# Side-chain substitutions in a nanobody against acyl carrier protein

The target was an acyl carrier protein from Campylobacterales.

Target sequence: MTREELIEQIEDILMIDIGTLDLDKPLSEYEDWDSMAHLSVFSLFDSSLQIKITTKSIREFKTARDILAKANL

Starting nanobody, numbered sequentially along the chain: EVQLVESGGRLVRTGGSLRLSCAASGYTSNIYTDGWFRQAPGKEREVVAAILYDSGETWYADSVKGRFTISRDNAKNTVYLQMNSLKPEDTAVYYCARLQPPPDSDDPDDYKLYWGQGTQVTVSS

Folding the sequences together gives this model.
Amino acid sequence: MTREELIEQIEDILMIDIGTLDLDKPLSEYEDWDSMAHLSVFSLFDSSLQIKITTKSIREFKTARDILAKANL
Amino acid sequence: EVQLVESGGRLVRTGGSLRLSCAASGYTSNIYTDGWFRQAPGKEREVVAAILYDSGETWYADSVKGRFTISRDNAKNTVYLQMNSLKPEDTAVYYCARLQPPPDSDDPDDYKLYWGQGTQVTVSS
């Protein structure tokens, strides 16, 4: 998975338009950063990226840049 | 060990209905969320519906809202997905998922996502 593909997946999870993700905006400021989004990110890492994360990892993500960093992208 | 087994997937016609079941067995403690995911050929696995264990609050993907209903029977340790008004676009392997602590975890913040093997749903036109 490329960096651009991951960004598009995060935009879909947050239910925002393609190309509109602000990597430095706090995730808590996105209306749709909720339990479903957390599950979707968890699923993305587990099945698509094959990187094991925990709920602690999810809680430590403050921005989308943190998600990209955990994915090594 | 936590085990999830899906059942109920089959071929149905457009406009049809189908109910999927997910029986959970093994260690159960502090369940956080149960959910249903699906994966169509050539696509990423996506969340379809989720239910928060303590409150029973539910969430649905926009593509299924109003057509699908997630529910839980705690006595049977079983989660359901009722699918109505099915469309060819709903064709996928459906997975149930559970977020809970692993057995004998030393870390109370160490939640793991458990998956079933999946059940195939095919909606014909």
């Amino acid at each position: 998975m490329t960096r651009e593909e991951l960004i598009e997946q995060i935009e879909d999870i947050l239910m925002i338009d393609i190309g509109t993700l602000d990597l430095d905006k706090p995730l808590s400021e996105y209306e749709d950063w909720d339990s479903m989004a957390h599950l979707s990110v968890f699923s993305l890492f587990d099945s698509s990226l094959q990187i094991k994360i925990t709920t602690k990892s999810i809680r430590e993500f403050k921005t989308a840049r943190d998600i990209l960093a955990k994915a090594n992208l | 060990e936590v085990q999830l087994v899906e059942s109920g997937g089959r071929l149905v016609r457009t406009g049809g209905s189908l109910r999927l079941s997910c029986a959970a067995s093994g260690y159960t403690s502090n369940i956080y969320t149960d959910g249903w995911f699906r994966q169509a050929p050539g696509k990423e696995r996506e969340v379809v519906a989720a239910i928060l264990y303590d409150s029973g609050e539910t969430w649905y993907a926009d593509s299924v809202k109003g057509r699908f209903t997630i529910s839980r029977d705690n006595a049977k340790n079983t989660v359901y997905l009722q699918m109505n008004s099915l469309k060819p676009e709903d064709t996928a392997v459906y997975y149930c998922a559970r977020l809970q602590p692993p057995p004998d975890s030393d870390d109370p913040d160490d939640y793991k996502l458990y998956w079933g093997q999946g059940t195939q749903v095919t909606v014909s036109s």

All structures and outcomes described here were predicted by computation, and none was measured.

## 1. Y111→K + K112→Q

Y111→K + K112→Q in the binder produced far tighter predicted binding than the starting design. The start had no reliably modelled placement on the target. In the variant, CDR3 was anchored by a main-chain hydrogen bond between K111 and target T55, while Q112 lay against target K52 and hydrogen-bonded to it. A neutral amide plausibly suited that lysine better than another positive charge, although the effects of the substitutions could not be separated. This variant became the current lead.

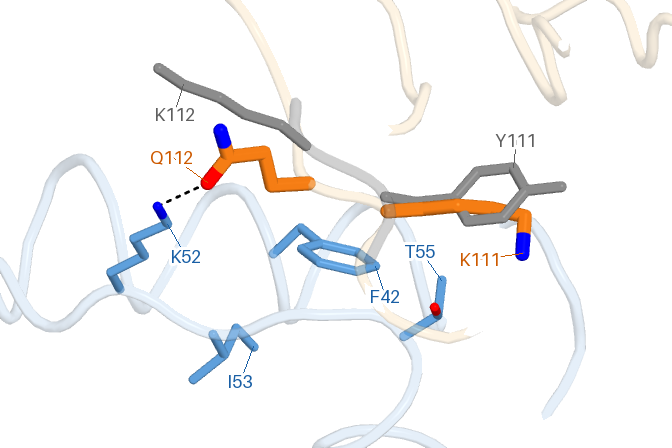
Y111→K + K112→Q, with old side chains in gray, new ones in orange, and target F42, K52, I53 and T55 in blue. These views use one predicted model apiece and draw its polar contacts as dashes; a bond that most other predictions lack is treated as absent in the text.

## 2. A50→L + L52→F

For A50→L + L52→F, the prediction was worse binding than the current lead. In CDR2, A50 had only grazed target M36 and L39, and L52 had grazed target S35. The larger L50 rested against M36 and L39, F52 reached M36, and binder K111 gained a hydrogen bond to target T55. These apparently favorable contacts did not explain the loss, and neither substitution was kept.

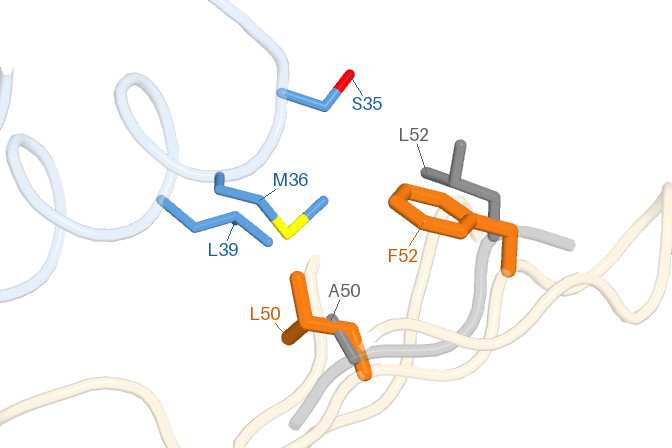
A50→L + L52→F beside target S35, M36 and L39.

## 3. S55→N + P108→D

Modelling placed S55→N + P108→D above the current lead. Position 55 in CDR2 made no lasting contact as either serine or asparagine. In CDR3, D108 brushed target T55, whereas the proline had lacked a steady partner. Such slight contact explained little, though removing the proline ring may have let the loop settle more comfortably. Both substitutions were carried forward.

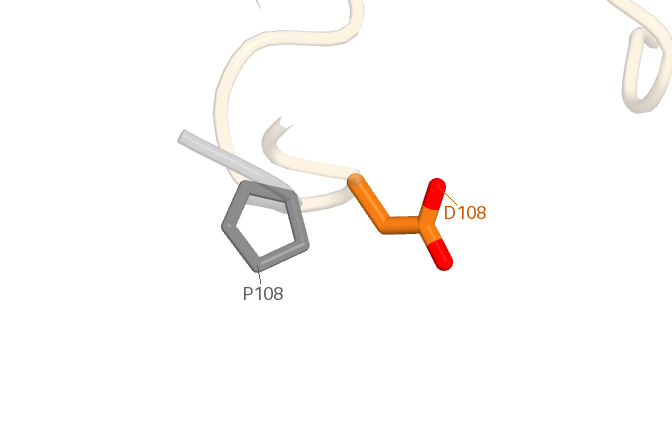
P108→D, with no target residue near enough to be drawn.

## 4. D109→I + L113→F

D109→I + L113→F gave far looser predicted binding than the current lead and was discarded. In CDR3, D109 had formed a salt bridge with target R59 and backbone hydrogen bonds with T54 and K56. Binder L113 had nestled among target L39, F42 and S43, with a backbone hydrogen bond to K52. The variant could no longer be placed reliably. Isoleucine offered arginine no polar partner, and phenylalanine may have crowded the leucine site; either could have been responsible.

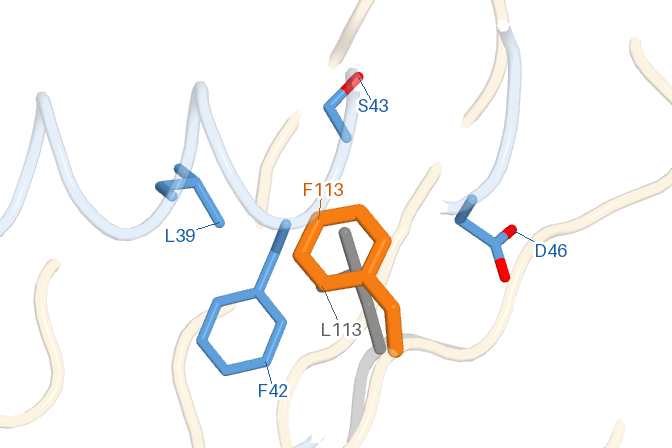
L113→F with target L39, F42, S43 and D46.

## 5. T33→E + K111→Y

The computed verdict on T33→E + K111→Y was far worse than for the current lead. T33 in CDR1 had made no persistent contact, while K111 had shared a main-chain hydrogen bond with target T55. Like the starting design, which also carried Y111, the variant found no well-defined position on the target. This cast suspicion on the tyrosine without clearing the glutamate, and both were dropped.

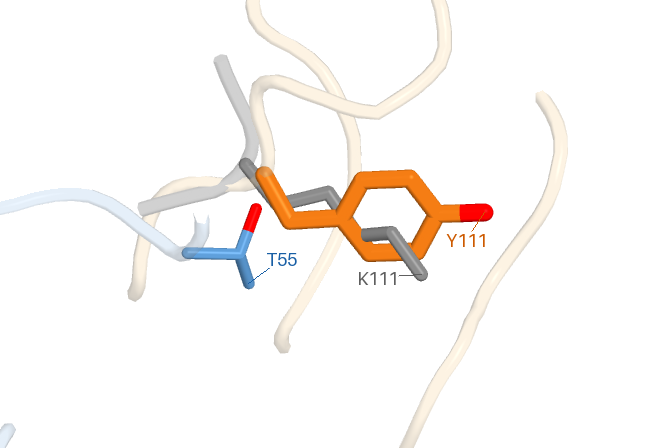
K111→Y next to target T55.

## 6. D108→T + D109→W

D108→T + D109→W ranked far below the current lead in predicted binding. T108 lost the faint contact with target T55. W109 made backbone hydrogen bonds to target T55 and R59, but gave up the salt bridge and the hold on K56. Elsewhere, binder Q112 slipped from target K52, and new contacts from binder W59, L99 and D110 apparently did not compensate. A bulky indole seemed a poor replacement for a small carboxylate beside basic residues, and the lead stood.

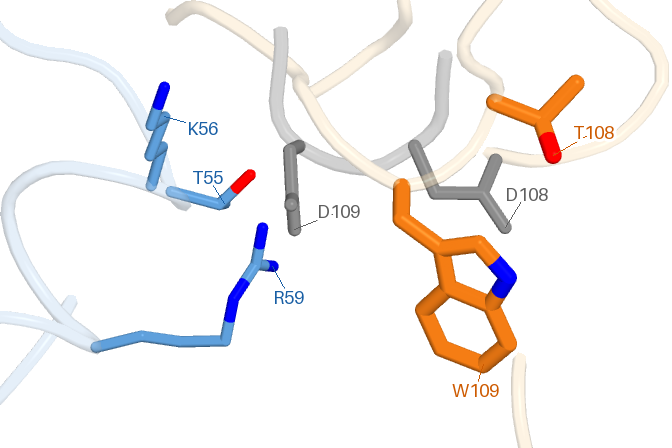
D108→T + D109→W with target T55, K56 and R59.

## 7. L52→D + D109→G

Compared with the current lead, L52→D + D109→G produced far looser modelled binding and was not retained. Binder position 52 had no stable contact before or after. G109, like the tryptophan, made backbone hydrogen bonds to target T55 and R59 but lost K56 and the salt bridge. Framework residues R45 and W115 also ceased to rest on target S47 and D46. The similar results with glycine and tryptophan suggested that the missing polar group mattered more than size.

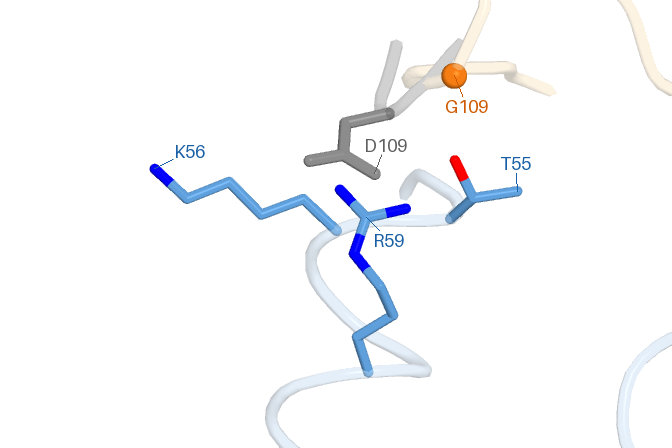
D109→G near target T55, K56 and R59.

## 8. Y32→E + W59→V

For Y32→E + W59→V, the prediction was better binding than the current lead. E32 in CDR1 lightly touched target T55, where the tyrosine had made no regular contact. V59 in CDR2 kept the tryptophan's contact with target M36, although binder A50 lost its own. Binder T33 and V47 now met target L39, and L99 met target T55. The smaller valine may have let neighboring surfaces close together, but its contribution was not isolated. The pair joined the current lead.

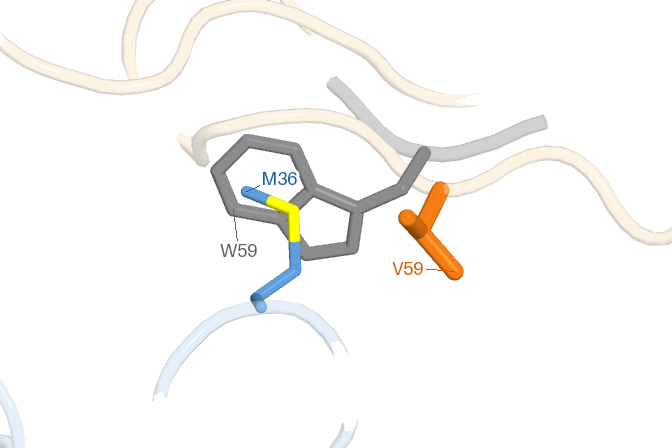
W59→V beside target M36.

## 9. T33→Y + Q112→Y

The calculation put T33→Y + Q112→Y below the current lead. Y33 touched target L39 as threonine had, and Y112 extended along target K52 to reach T54. However, the neighboring binder residue L113 lost its backbone hydrogen bond to K52. Accommodating the rings may have disturbed the alignment of CDR3, and the variant was set aside.

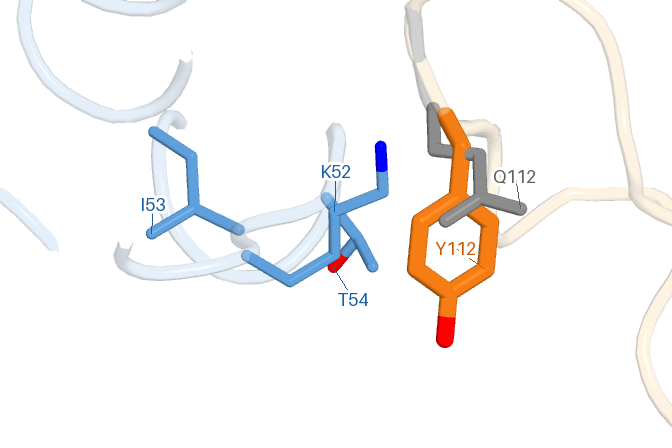
Q112→Y with target K52, I53 and T54.

## 10. T33→E + K111→Y

T33→E + K111→Y, now made in a lead carrying E32 and V59, produced far looser predicted binding and was rejected. Y111 preserved the lysine's contacts with target T55, and E33 still lay against target L39. Binder R45 nevertheless lost target S47, and L113 lost its hydrogen bond to target K52. Placing a carboxylate against a leucine, and next to binder E32, was a plausible cost alongside any from the tyrosine.

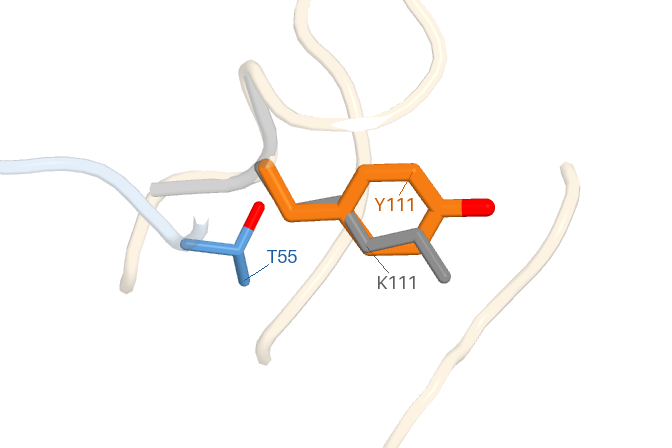
K111→Y and target T55.

## 11. D109→N + D110→L

The computed call on D109→N + D110→L was no appreciable difference, so the current lead remained. N109 kept the main-chain bond to target K56 and replaced the salt bridge to R59 with a hydrogen bond. Binder position 110 only skimmed target T54 and T55, whether aspartate or leucine. Unless L110 masked a loss, a compact hydrogen-bond acceptor appeared sufficient at 109, even without a charge.

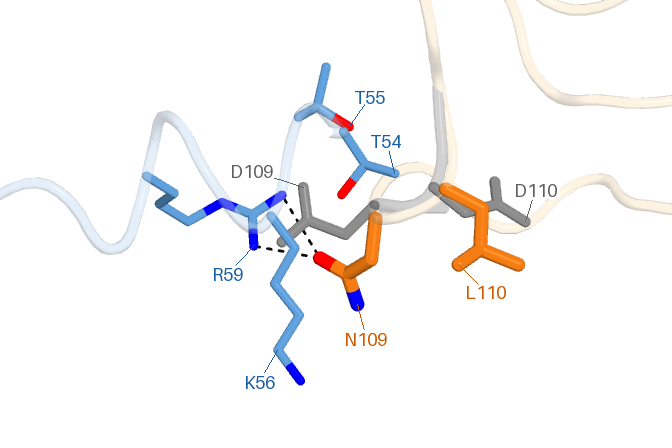
D109→N + D110→L with target T54, T55, K56 and R59.

## 12. L52→N + Q112→D

Modelling placed L52→N + Q112→D far below the current lead. N52 retained little of the leucine's contact with target S35. D112 left target K52 for F42, T54 and T55, despite the complementary charge that the lysine offered. The binder shifted, gaining a salt bridge from E32 to target R59 while framework E44, R45 and V47 lost their contacts with target S48, S47 and L39. The framework losses probably outweighed the new ion pair, and the lead was unchanged.

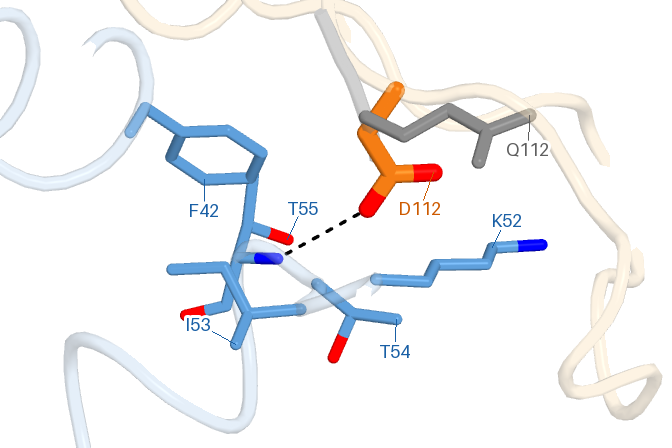
Q112→D among target F42, K52, I53, T54 and T55.

## 13. V59→F + K111→Y

V59→F + K111→Y gave looser predicted binding than the current lead and was not adopted. F59 contacted target M36 as valine had, and Y111 reproduced the lysine's hydrogen bonds and packing at target T55. The contacts thus offered no explanation. Tyrosine at 111 had now accompanied losses with different partner substitutions, which suggested a preference for lysine.

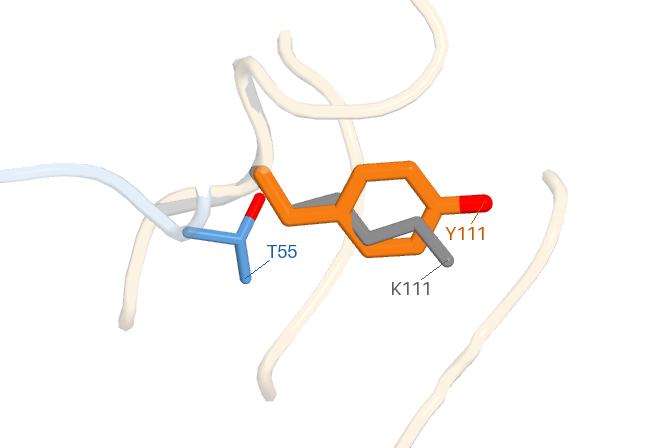
K111→Y alongside target T55.

## 14. V59→M + K111→T

For V59→M + K111→T, the prediction was worse binding, and the current lead was kept. M59 spread across target S35 as well as M36, and T111 maintained the contacts with target T55. Around it, however, binder L99 lost its packing and D109 its hydrogen bond to T55, while binder R45 left target S47. A short, branched threonine may have supported the loop less well than lysine, though the methionine could also have contributed.

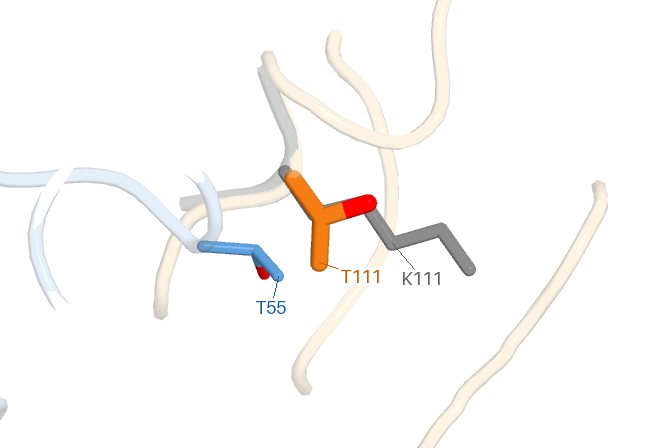
K111→T beside target T55.

## 15. L52→Q + D109→Y

L52→Q + D109→Y fell far below the current lead in the calculation and was discarded. Q52 still touched target S35, but Y109 abandoned target T55, K56 and R59 to lie against K52. The binder shifted much as in variant 12, with E32 pairing with target R59 and the same framework contacts breaking. This again suggested that a small polar residue at 109 helped hold the wider interface in register.

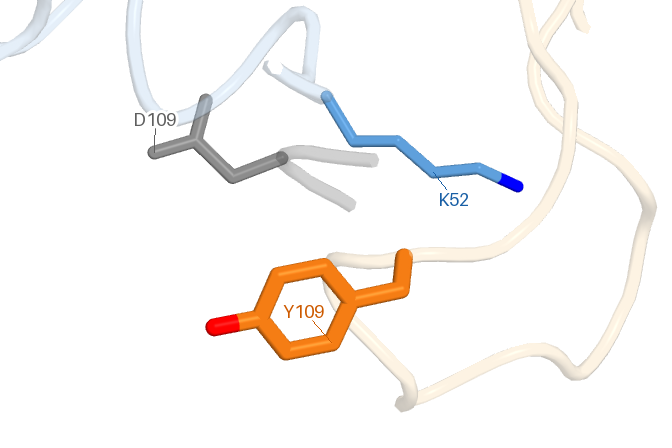
D109→Y near target K52, with the previous binder superimposed on the new pose.

## 16. L52→F + V59→W

L52→F + V59→W produced predicted binding roughly equivalent to that of the current lead, which was retained. F52 covered target M36 in addition to S35, and W59 stayed on M36. Binder L113 gained contact with target L39 as V47 lost it, and L99 parted from target T55. The larger rings appeared to redistribute packing without a net benefit.

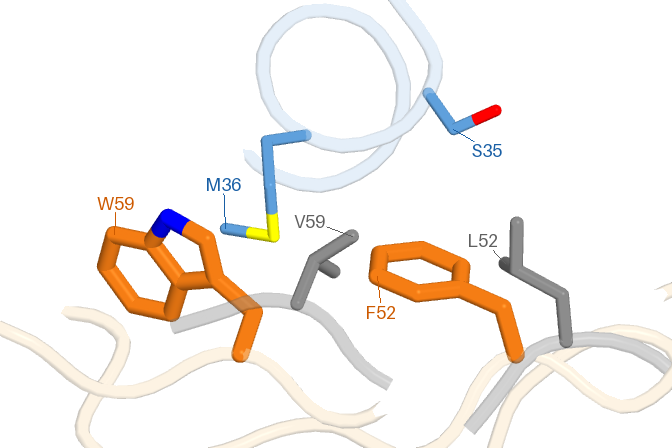
L52→F + V59→W with target S35 and M36.

## 17. K111→R + L113→Y

The computed verdict on K111→R + L113→Y was far worse than for the current lead. R111 preserved the positive charge but kept only the main-chain pairing with target T55, from which binder L99 and D109 also lost contacts. Y113 touched target L39 and F42 but lacked the leucine's backbone hydrogen bond to K52. A new salt bridge from binder R45 to target D46 did not rescue the variant. As in variant 4, an aromatic ring at 113 may have been too large, though neither variant tested it alone.

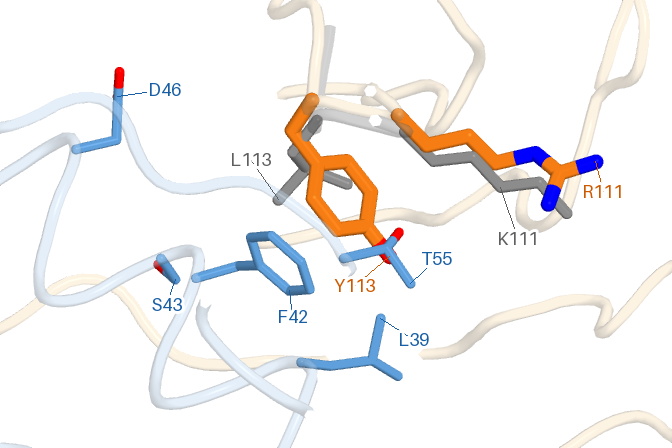
K111→R + L113→Y with target L39, F42, S43, D46 and T55.

## The resulting design and the target's preferences

The best design was variant 8, which was predicted to bind far better than the start. It carried Y32→E + S55→N + W59→V + P108→D + Y111→K + K112→Q.

Final sequence: EVQLVESGGRLVRTGGSLRLSCAASGYTSNIETDGWFRQAPGKEREVVAAILYDNGETVYADSVKGRFTISRDNAKNTVYLQMNSLKPEDTAVYYCARLQPPPDSDDDDDKQLYWGQGTQVTVSS

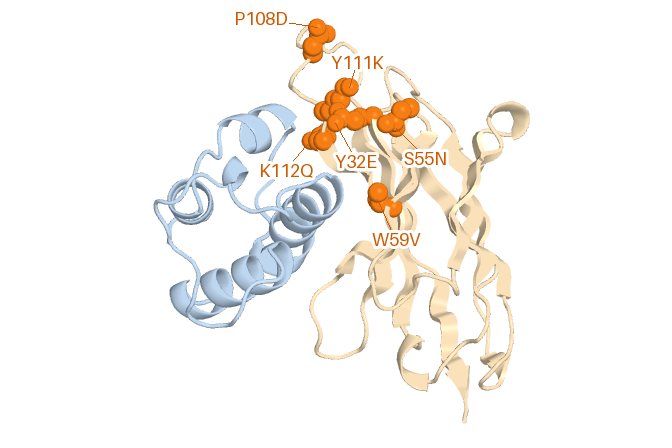
The final complex, with the target in pale blue, the binder in pale orange and the side chains that differ from the start as orange spheres.

The predictions favored a CDR3 that ran along target residues 52 to 56, held by backbone hydrogen bonds. Binder position 109 was best served by a compact acceptor facing target R59, either aspartate or, apparently, asparagine. The preferred neighbors were lysine at 111 against target T55, glutamine at 112 against target K52, and leucine at 113 against target F42. Because substitutions came in pairs, each of these preferences remained an inference.

The remaining contacts lay mostly on the target's helices. Binder T33, F37 and V47 gathered around target L39, while L52 met target S35, V59 met target M36, and L99 bridged target F42 and T55. Modest, uncharged side chains sufficed at binder positions 33, 50, 52 and 59, and variants that enlarged them brought no gain. Framework E44, R45 and W115 engaged target S48, S47 and D46, and every variant that lost any of these contacts fared worse.

The predictions argued against glycine or bulky, largely nonpolar residues at 109, aromatic rings at 111 to 113, and carboxylates at 33 or 112. They favored keeping CDR3 and the framework seated together over gaining a salt bridge or extra packing at the expense of either.